# A helical minibinder against a sugar transporter's binding protein

Our target is a sugar ABC transporter substrate-binding protein from Actinomycetes, or possibly one domain of it. The site is formed by several helices and a loop near the start of the chain, and it mixes aromatic, aliphatic and acidic side chains.

Here is the target: MMRDAVFLPLTMEAAGNCTSGLRHKAEAANRAAADCWTALVGDCDTTSRRTLILTLHDLSEATAGTVQYRRVAEAEALIDEAVREGDGEEFAEALVGYDLAVATVLSRLRSQSA

And here is the starting binder, 73 residues long: SFDRLLSFFKRLEKMNPKERGKFIAKLVKILNPKEFSDEDLERAKKVVNETEDLELKSFMLFLVASIEHLKAQ

Backbone model:
């Protein structure tokens, strides 16, 4: 079975102990990031851009109401800008920032259940 | 090779986040993914798991994922 490369590794690890809904959102964002990243180092198409932004926003909204939400939303906006500009350098930086911010939220959700 | 992956990680350790993004984006455009075996990449992931700096860890894993994705093309 071929496995997807993991571009949101901190988020994917933290999501493993979360609800199946959160895991599915993280998986969708990861697949979209992989597709968009490949296209950004080549030629990113409109469909890949739209899919990524939609899946990131869906995941971001699951972090609403937390102290980290502003950082998540800021990182999402930076990813959106990098994608619009076709800037792979900015994309890599922004995606890592997003990964860290979301993983922080998801790790706290795990801690609250303890 | 595994030694090259370790040298990339060493480079990333000395960079800030903006420099790390630039490094990875440029590297992915010029590297030959077949130079890195699946075994090399799995060994690299084990080294990365020892990294306590989560931001750096995410960058290191981003580079590994990029190589894995390119190999699958």

Every structure and outcome we discuss comes from computation, and none has been measured in an experiment.

The binder meets the target with its helices 2 and 4. Helix 2 lies along the target's Trp37, Val41, Glu89 and Glu93, while helix 4 runs from the target's Leu10 and Leu100 past Phe7 toward Thr38. Each step makes one or more mutations in the incumbent, the best binder so far, and is judged against it.

## Helix 2 and the end of helix 4

We begin with P17S and L70M, which together are predicted to make the binder hold the target better. Ser17, in the binder's helix 2, rests against the target's Glu93 as the proline does, and neither leucine nor methionine at position 70 keeps up a contact. Removing a proline may ease the helix, but the contacts do not explain the gain, and neither mutation can take the credit alone. Both go forward.

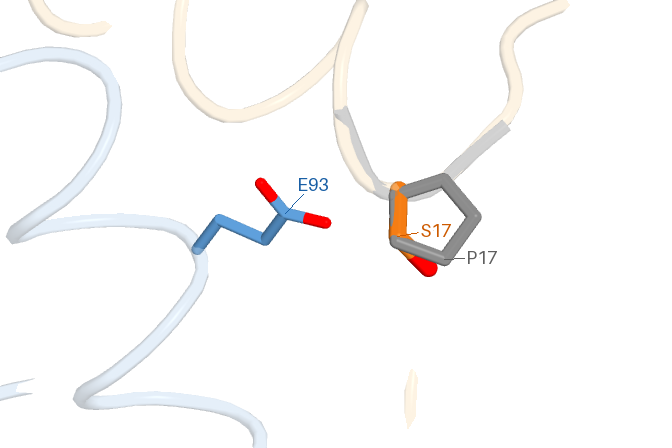
P17S, with the old side chain in gray, the new one in orange and the target's Glu93 in blue. In every panel, a dashed line is a polar contact in that particular model; the text follows the consensus of the predictions, so the two can differ.

Next comes G21V, which sharply weakens predicted affinity. The binder's Gly21 only grazes the target's Glu89, Ala92 and Glu93, whereas valine presses against both glutamates. Along the same helix, the binder's Lys22, Ile24 and Val28 lose their contacts with the target's Glu89, Trp37 and Val41, although helix 4 picks up some others. A likely reading is that the branched side chain props helix 2 away from the surface. We keep glycine.

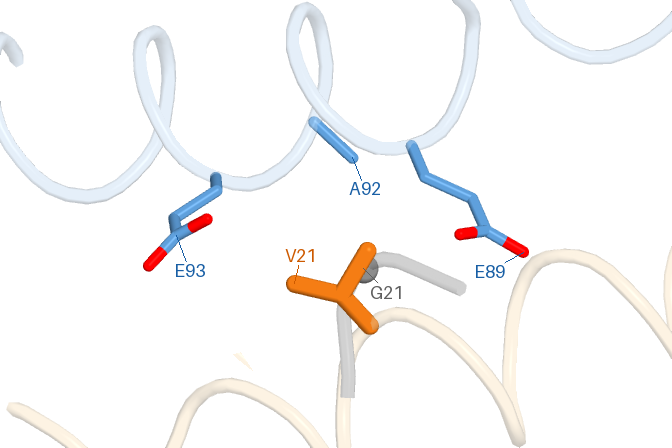
G21V beside the target's Glu89, Ala92 and Glu93.

In terms of binding, the variant with V48A, H69I and M70F is predicted to be improved. In the binder's helix 4, Ile69 gives up the histidine's hydrogen bond to the target's Thr38 and lies against its Phe7 and Ala34. The binder's Phe70 reaches the target's Thr38 and Val41, while position 48, in helix 3, stays out of the interface. A salt bridge also appears between the binder's Lys57 and the target's Glu13. Broader nonpolar contact may be the reason, though the mutations come as a group. This is our new incumbent.

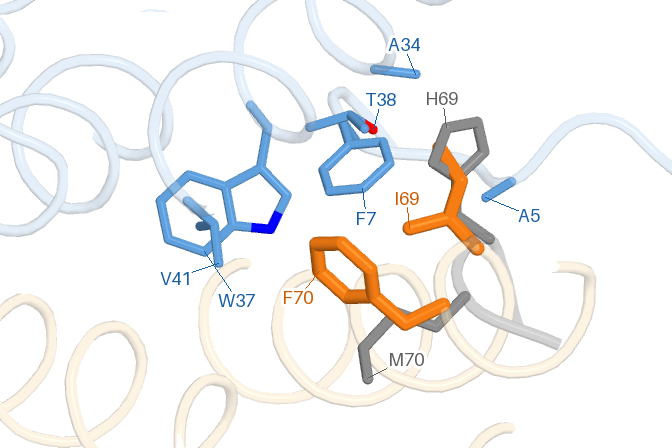
H69I and M70F with the target's Phe7, Ala34, Trp37, Thr38 and Val41.

## Around the target's Val41 and Phe7

Under K29V, modelled binding is far worse. The binder's Lys29, on helix 2, leans on the target's Val41, and the shorter valine hardly reaches it. Valine is also a poor helix former, which may matter, since so small a change in contacts does not account for so large a drop. Lysine stays.

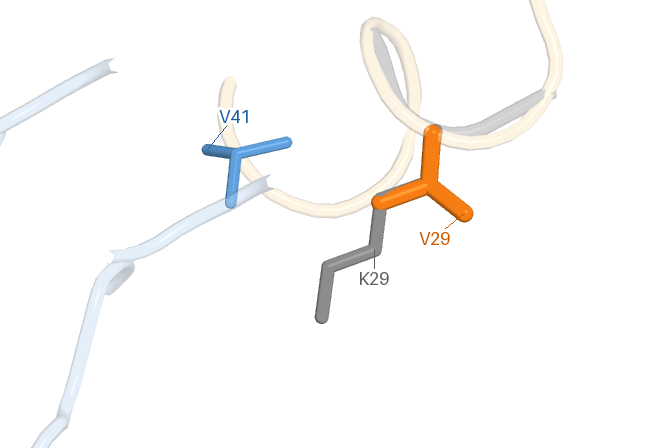
K29V next to the target's Val41.

Binding to the target under I69N is predicted to be impaired. The binder's Asn69 still touches the target's Phe7 and makes a hydrogen bond to Thr38, as the earlier histidine does, but the contact with the target's Ala34 is gone. We can infer that nonpolar packing is worth more here than that bond, perhaps because a polar group must shed water to form it. The incumbent keeps isoleucine.

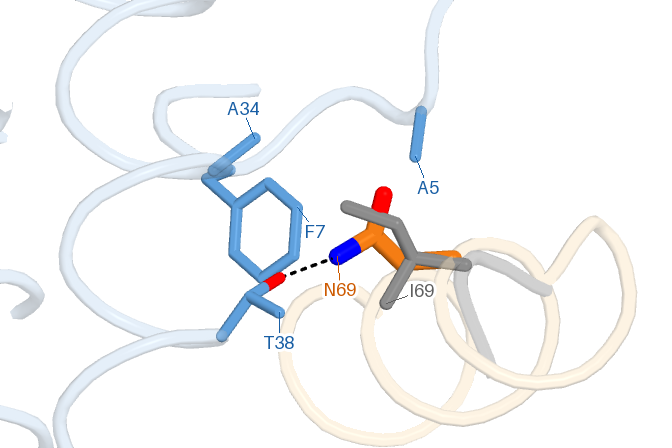
I69N among the target's Ala5, Phe7, Ala34 and Thr38.

Once F62Y and E68W are made, the computed interaction is weakened. The binder's Tyr62 sits where the phenylalanine does, among the target's Phe7, Trp37 and Ala92, and also touches Leu95. The binder's Trp68 lies on the target's Met2 and bonds to its backbone, while the binder's Ser66 stops packing against the target's Trp37. A hydroxyl may be unwelcome in that nonpolar pocket, but this step cannot separate it from the tryptophan. Neither is kept.

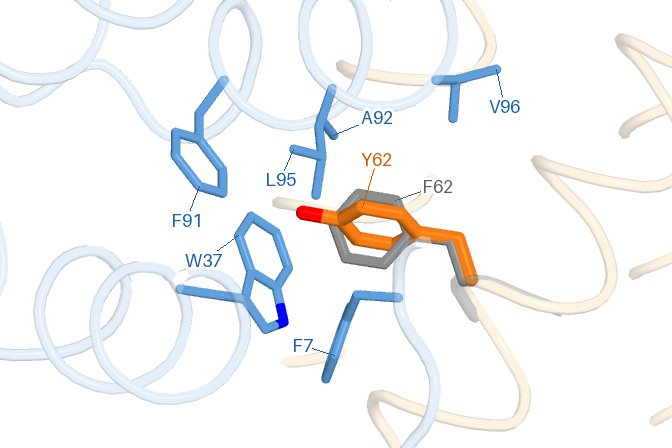
F62Y with the target's Phe7, Trp37, Phe91, Ala92, Leu95 and Val96.

Back on helix 2, V28K makes the binder a worse partner in the prediction. The binder's Val28 sits against the target's Val41, whereas lysine only brushes Val41 and Gly42. The binder's Lys29 loses its own contact with that valine, and its Phe70 comes off the target's Thr38. A long, charged side chain seems a poor substitute for a compact nonpolar one here, and the incumbent stands.

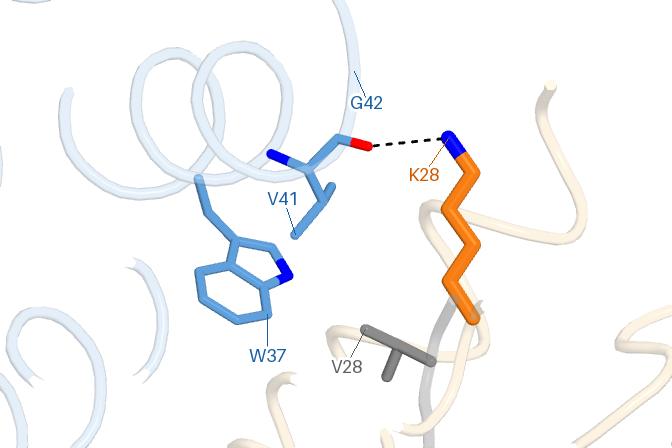
V28K near the target's Trp37, Val41 and Gly42.

Now consider A25F, which greatly improves predicted affinity. The binder's Ala25 touches only the target's Glu89. Phenylalanine keeps that contact and spreads across the target's Trp37, Leu40, Val41 and Gly88, so the ring probably fills a largely nonpolar space between two target helices. Nearby, the binder's Ile24 settles on the target's Trp37, and the binder's Lys29 trades its packing for a hydrogen bond to the backbone of the target's Val41 and a salt bridge with Asp43. This variant becomes the incumbent.

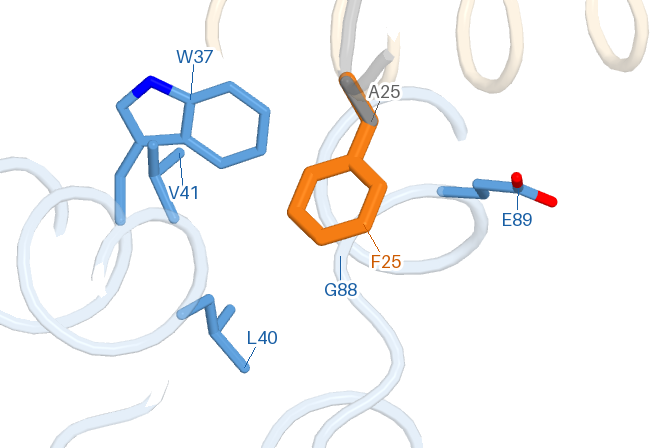
A25F with the target's Trp37, Leu40, Val41, Gly88 and Glu89.

## The flanks of the site and the face of helix 4

As for the S17N variant, its predicted binding is essentially unchanged. The binder's Ser17 rests on the target's Glu93, which asparagine scarcely meets, and elsewhere the binder's Glu55 gains a contact with the target's Leu100. Close packing at position 17 appears to count for little. Serine remains.

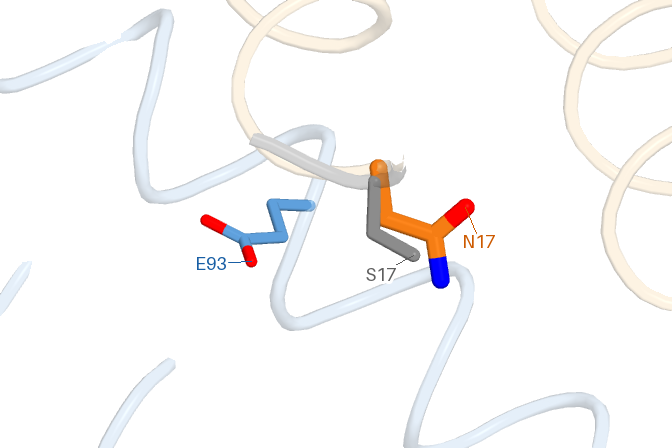
S17N beside the target's Glu93.

Under K57E, modelled binding is about the same. Reversing this charge on helix 4 removes the salt bridge to the target's Glu13, yet glutamate still lies against the target's Leu10. The bridge presumably adds little, as is common for ion pairs exposed to water. We stay with lysine.

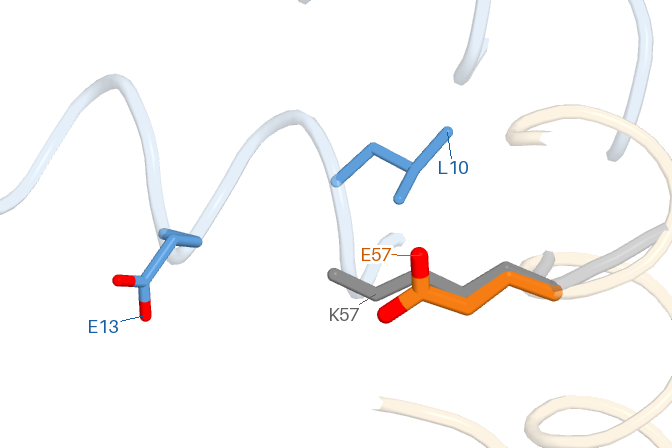
K57E with the target's Leu10 and Glu13.

Binding under F25H, L61E and A65S together is predicted to be severely impaired. The binder's His25 keeps the target's Trp37, Gly88 and Glu89 but no longer reaches Leu40 or Val41. On helix 4, Glu61 puts a charge against the target's Pro9, and Ser65 exchanges contact with the target's Ala5 for a hydrogen bond to the backbone of its Val6. The backbone bond from the binder's Lys29 and the salt bridge from its Lys57 also go. Each mutation brings polarity to a nonpolar contact, so any of them could contribute. All are set aside.

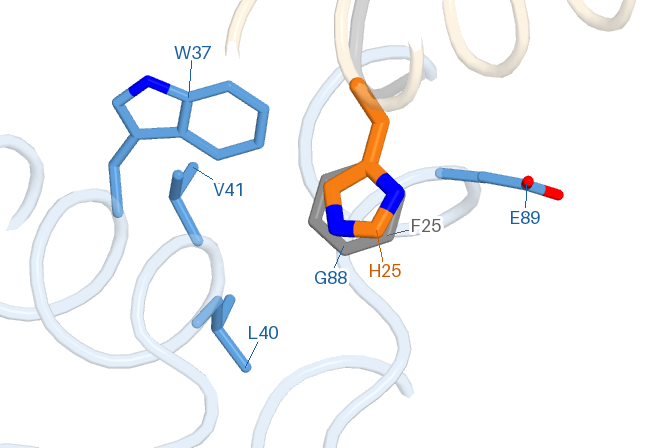
F25H with the target's Trp37, Leu40, Val41, Gly88 and Glu89.

Once D3E, S58R and I69N are made, the predicted interaction is undermined. Position 3, in helix 1, has no lasting contact. The binder's Arg58 forms a salt bridge with the target's Asp99, bonds to the backbone of Phe7 and extends to Pro9 and Leu100, while the binder's Lys57 loses the target's Leu10 and Glu13. Asparagine at 69 again trades the target's Ala34 for Thr38. Because I69N is unfavorable alone in an earlier step, we cannot pin this loss on arginine. The incumbent holds.

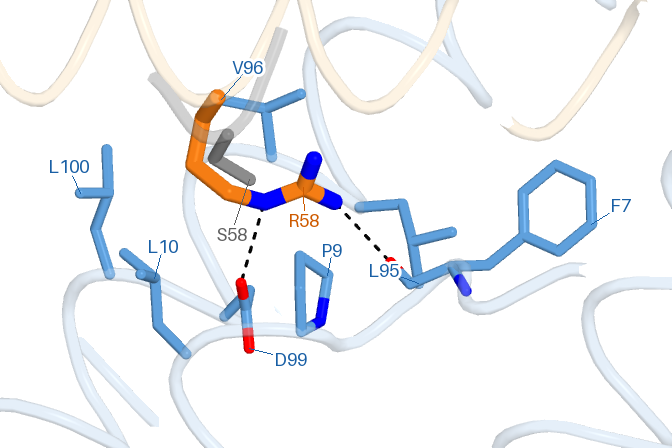
S58R among the target's Phe7, Pro9, Leu10, Val96, Asp99 and Leu100.

With K57Y and F70D, the binder is expected to bind much as before. Its Tyr57 keeps the target's Leu10 without the bridge to Glu13, and its Asp70 lets go of the target's Thr38 and Val41. New contacts, including a salt bridge from the binder's Lys18 to the target's Glu93, may compensate, or the ring at position 70 may simply be dispensable in this design. Neither mutation goes forward.

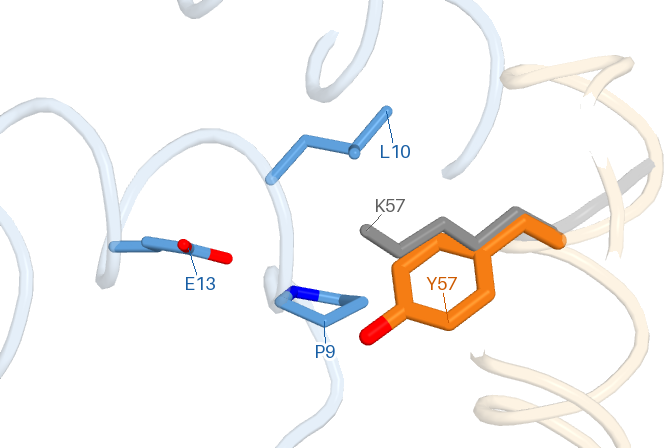
K57Y beside the target's Pro9, Leu10 and Glu13.

## Along the target's acidic residues

Turning to K29E, it leaves predicted affinity about where it is. The binder's Glu29 makes neither the backbone bond to the target's Val41 nor the bridge to Asp43, and the binder's Phe25 slips off the target's Leu40. So the lysine's contacts look optional. Why, then, does valine fare so badly? Glutamate suits a helix better, and this incumbent also has Phe25; either could explain the difference. Lysine is retained.

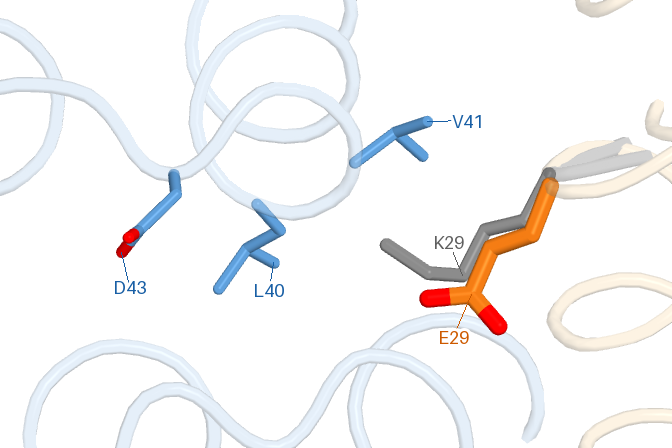
K29E near the target's Leu40, Val41 and Asp43.

For the variant with S17R, K18H and S58I, computed binding is much the same. The binder's Arg17 still touches the target's Glu93, and its His18 gains a hydrogen bond to it. The binder's Ile58 loses the serine's hydrogen bond to the target's Asp99 but packs more widely, reaching Pro9 and Leu100. As with arginine at 58, the binder's Lys57 loses its contacts, so gains and losses may cancel. The incumbent stays.

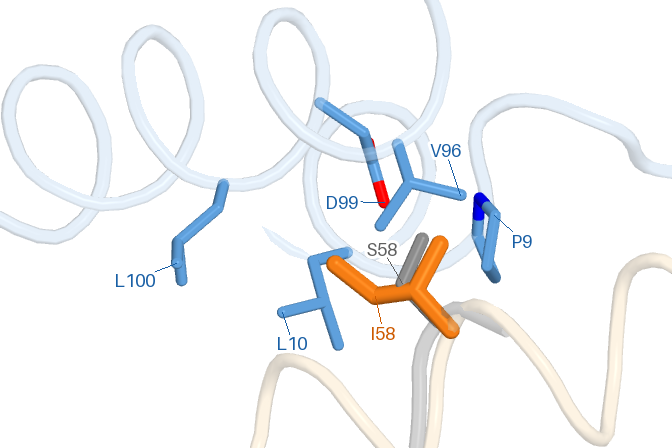
S58I among the target's Pro9, Leu10, Val96, Asp99 and Leu100.

Under K22L and E42D, predicted binding is largely unaffected. The binder's Leu22 lies on the target's Glu89 just as lysine does, suggesting that this contact relies on the carbon chain more than the charge. Position 42, in the binder's helix 3, stays clear of the target. We adopt neither.

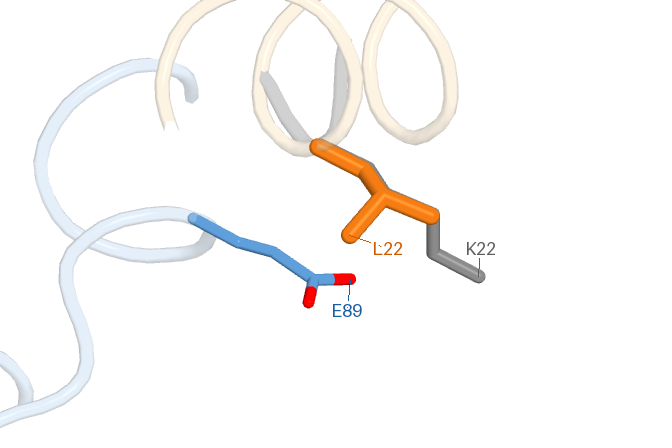
K22L next to the target's Glu89.

Binding to the target under K18N is predicted to be preserved. The binder's Lys18 only skims the target's Glu93, while asparagine forms a hydrogen bond with it, as histidine does. That bond probably just replaces one with water, and the incumbent is unchanged.

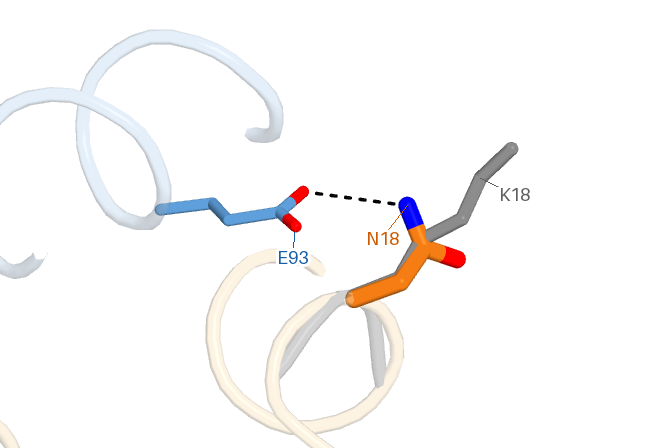
K18N beside the target's Glu93.

## The interface as a whole

The best design is the incumbent that follows A25F. Relative to the start it carries P17S, A25F, V48A, H69I and L70F. It is predicted to bind far better, and its interface is modelled with confidence.

Here is its sequence: SFDRLLSFFKRLEKMNSKERGKFIFKLVKILNPKEFSDEDLERAKKVANETEDLELKSFMLFLVASIEIFKAQ

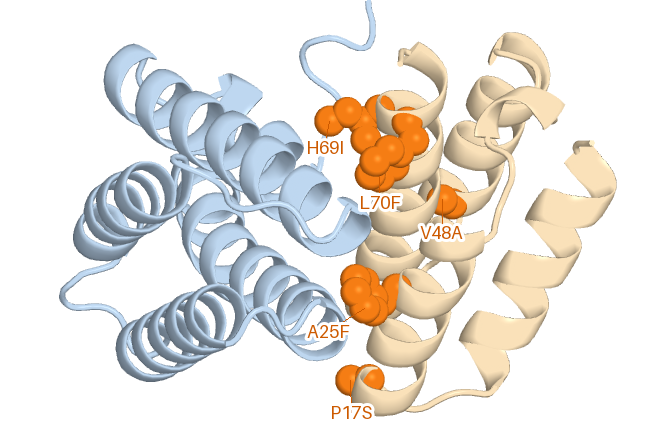
The whole complex, with the target in pale blue, the binder in pale orange and the side chains that differ from the start as orange spheres.

So what does this target want? On the binder's helix 2, the predictions most clearly favor a large nonpolar ring at position 25, reaching the target's Trp37, Leu40 and Val41. They also favor compact, nonpolar valine at 28 and glycine at 21, where there seems to be little room.

On helix 4, they favor isoleucine at 69, against the target's Phe7 and Ala34. The best design also keeps its Phe62 between the target's Phe7 and Trp37, with nonpolar residues at binder positions 61 and 65, although these are varied only in combinations.

The predictions disfavor valine at binder positions 21 and 29, lysine at 28 and asparagine at 69. They tolerate several changes at 17, 18, 22 and 57, and extra polar bonds to the target's acidic residues bring no evident gain. Above all, they favor covering the target's nonpolar surface closely, without trading that packing for a hydrogen bond or a charge.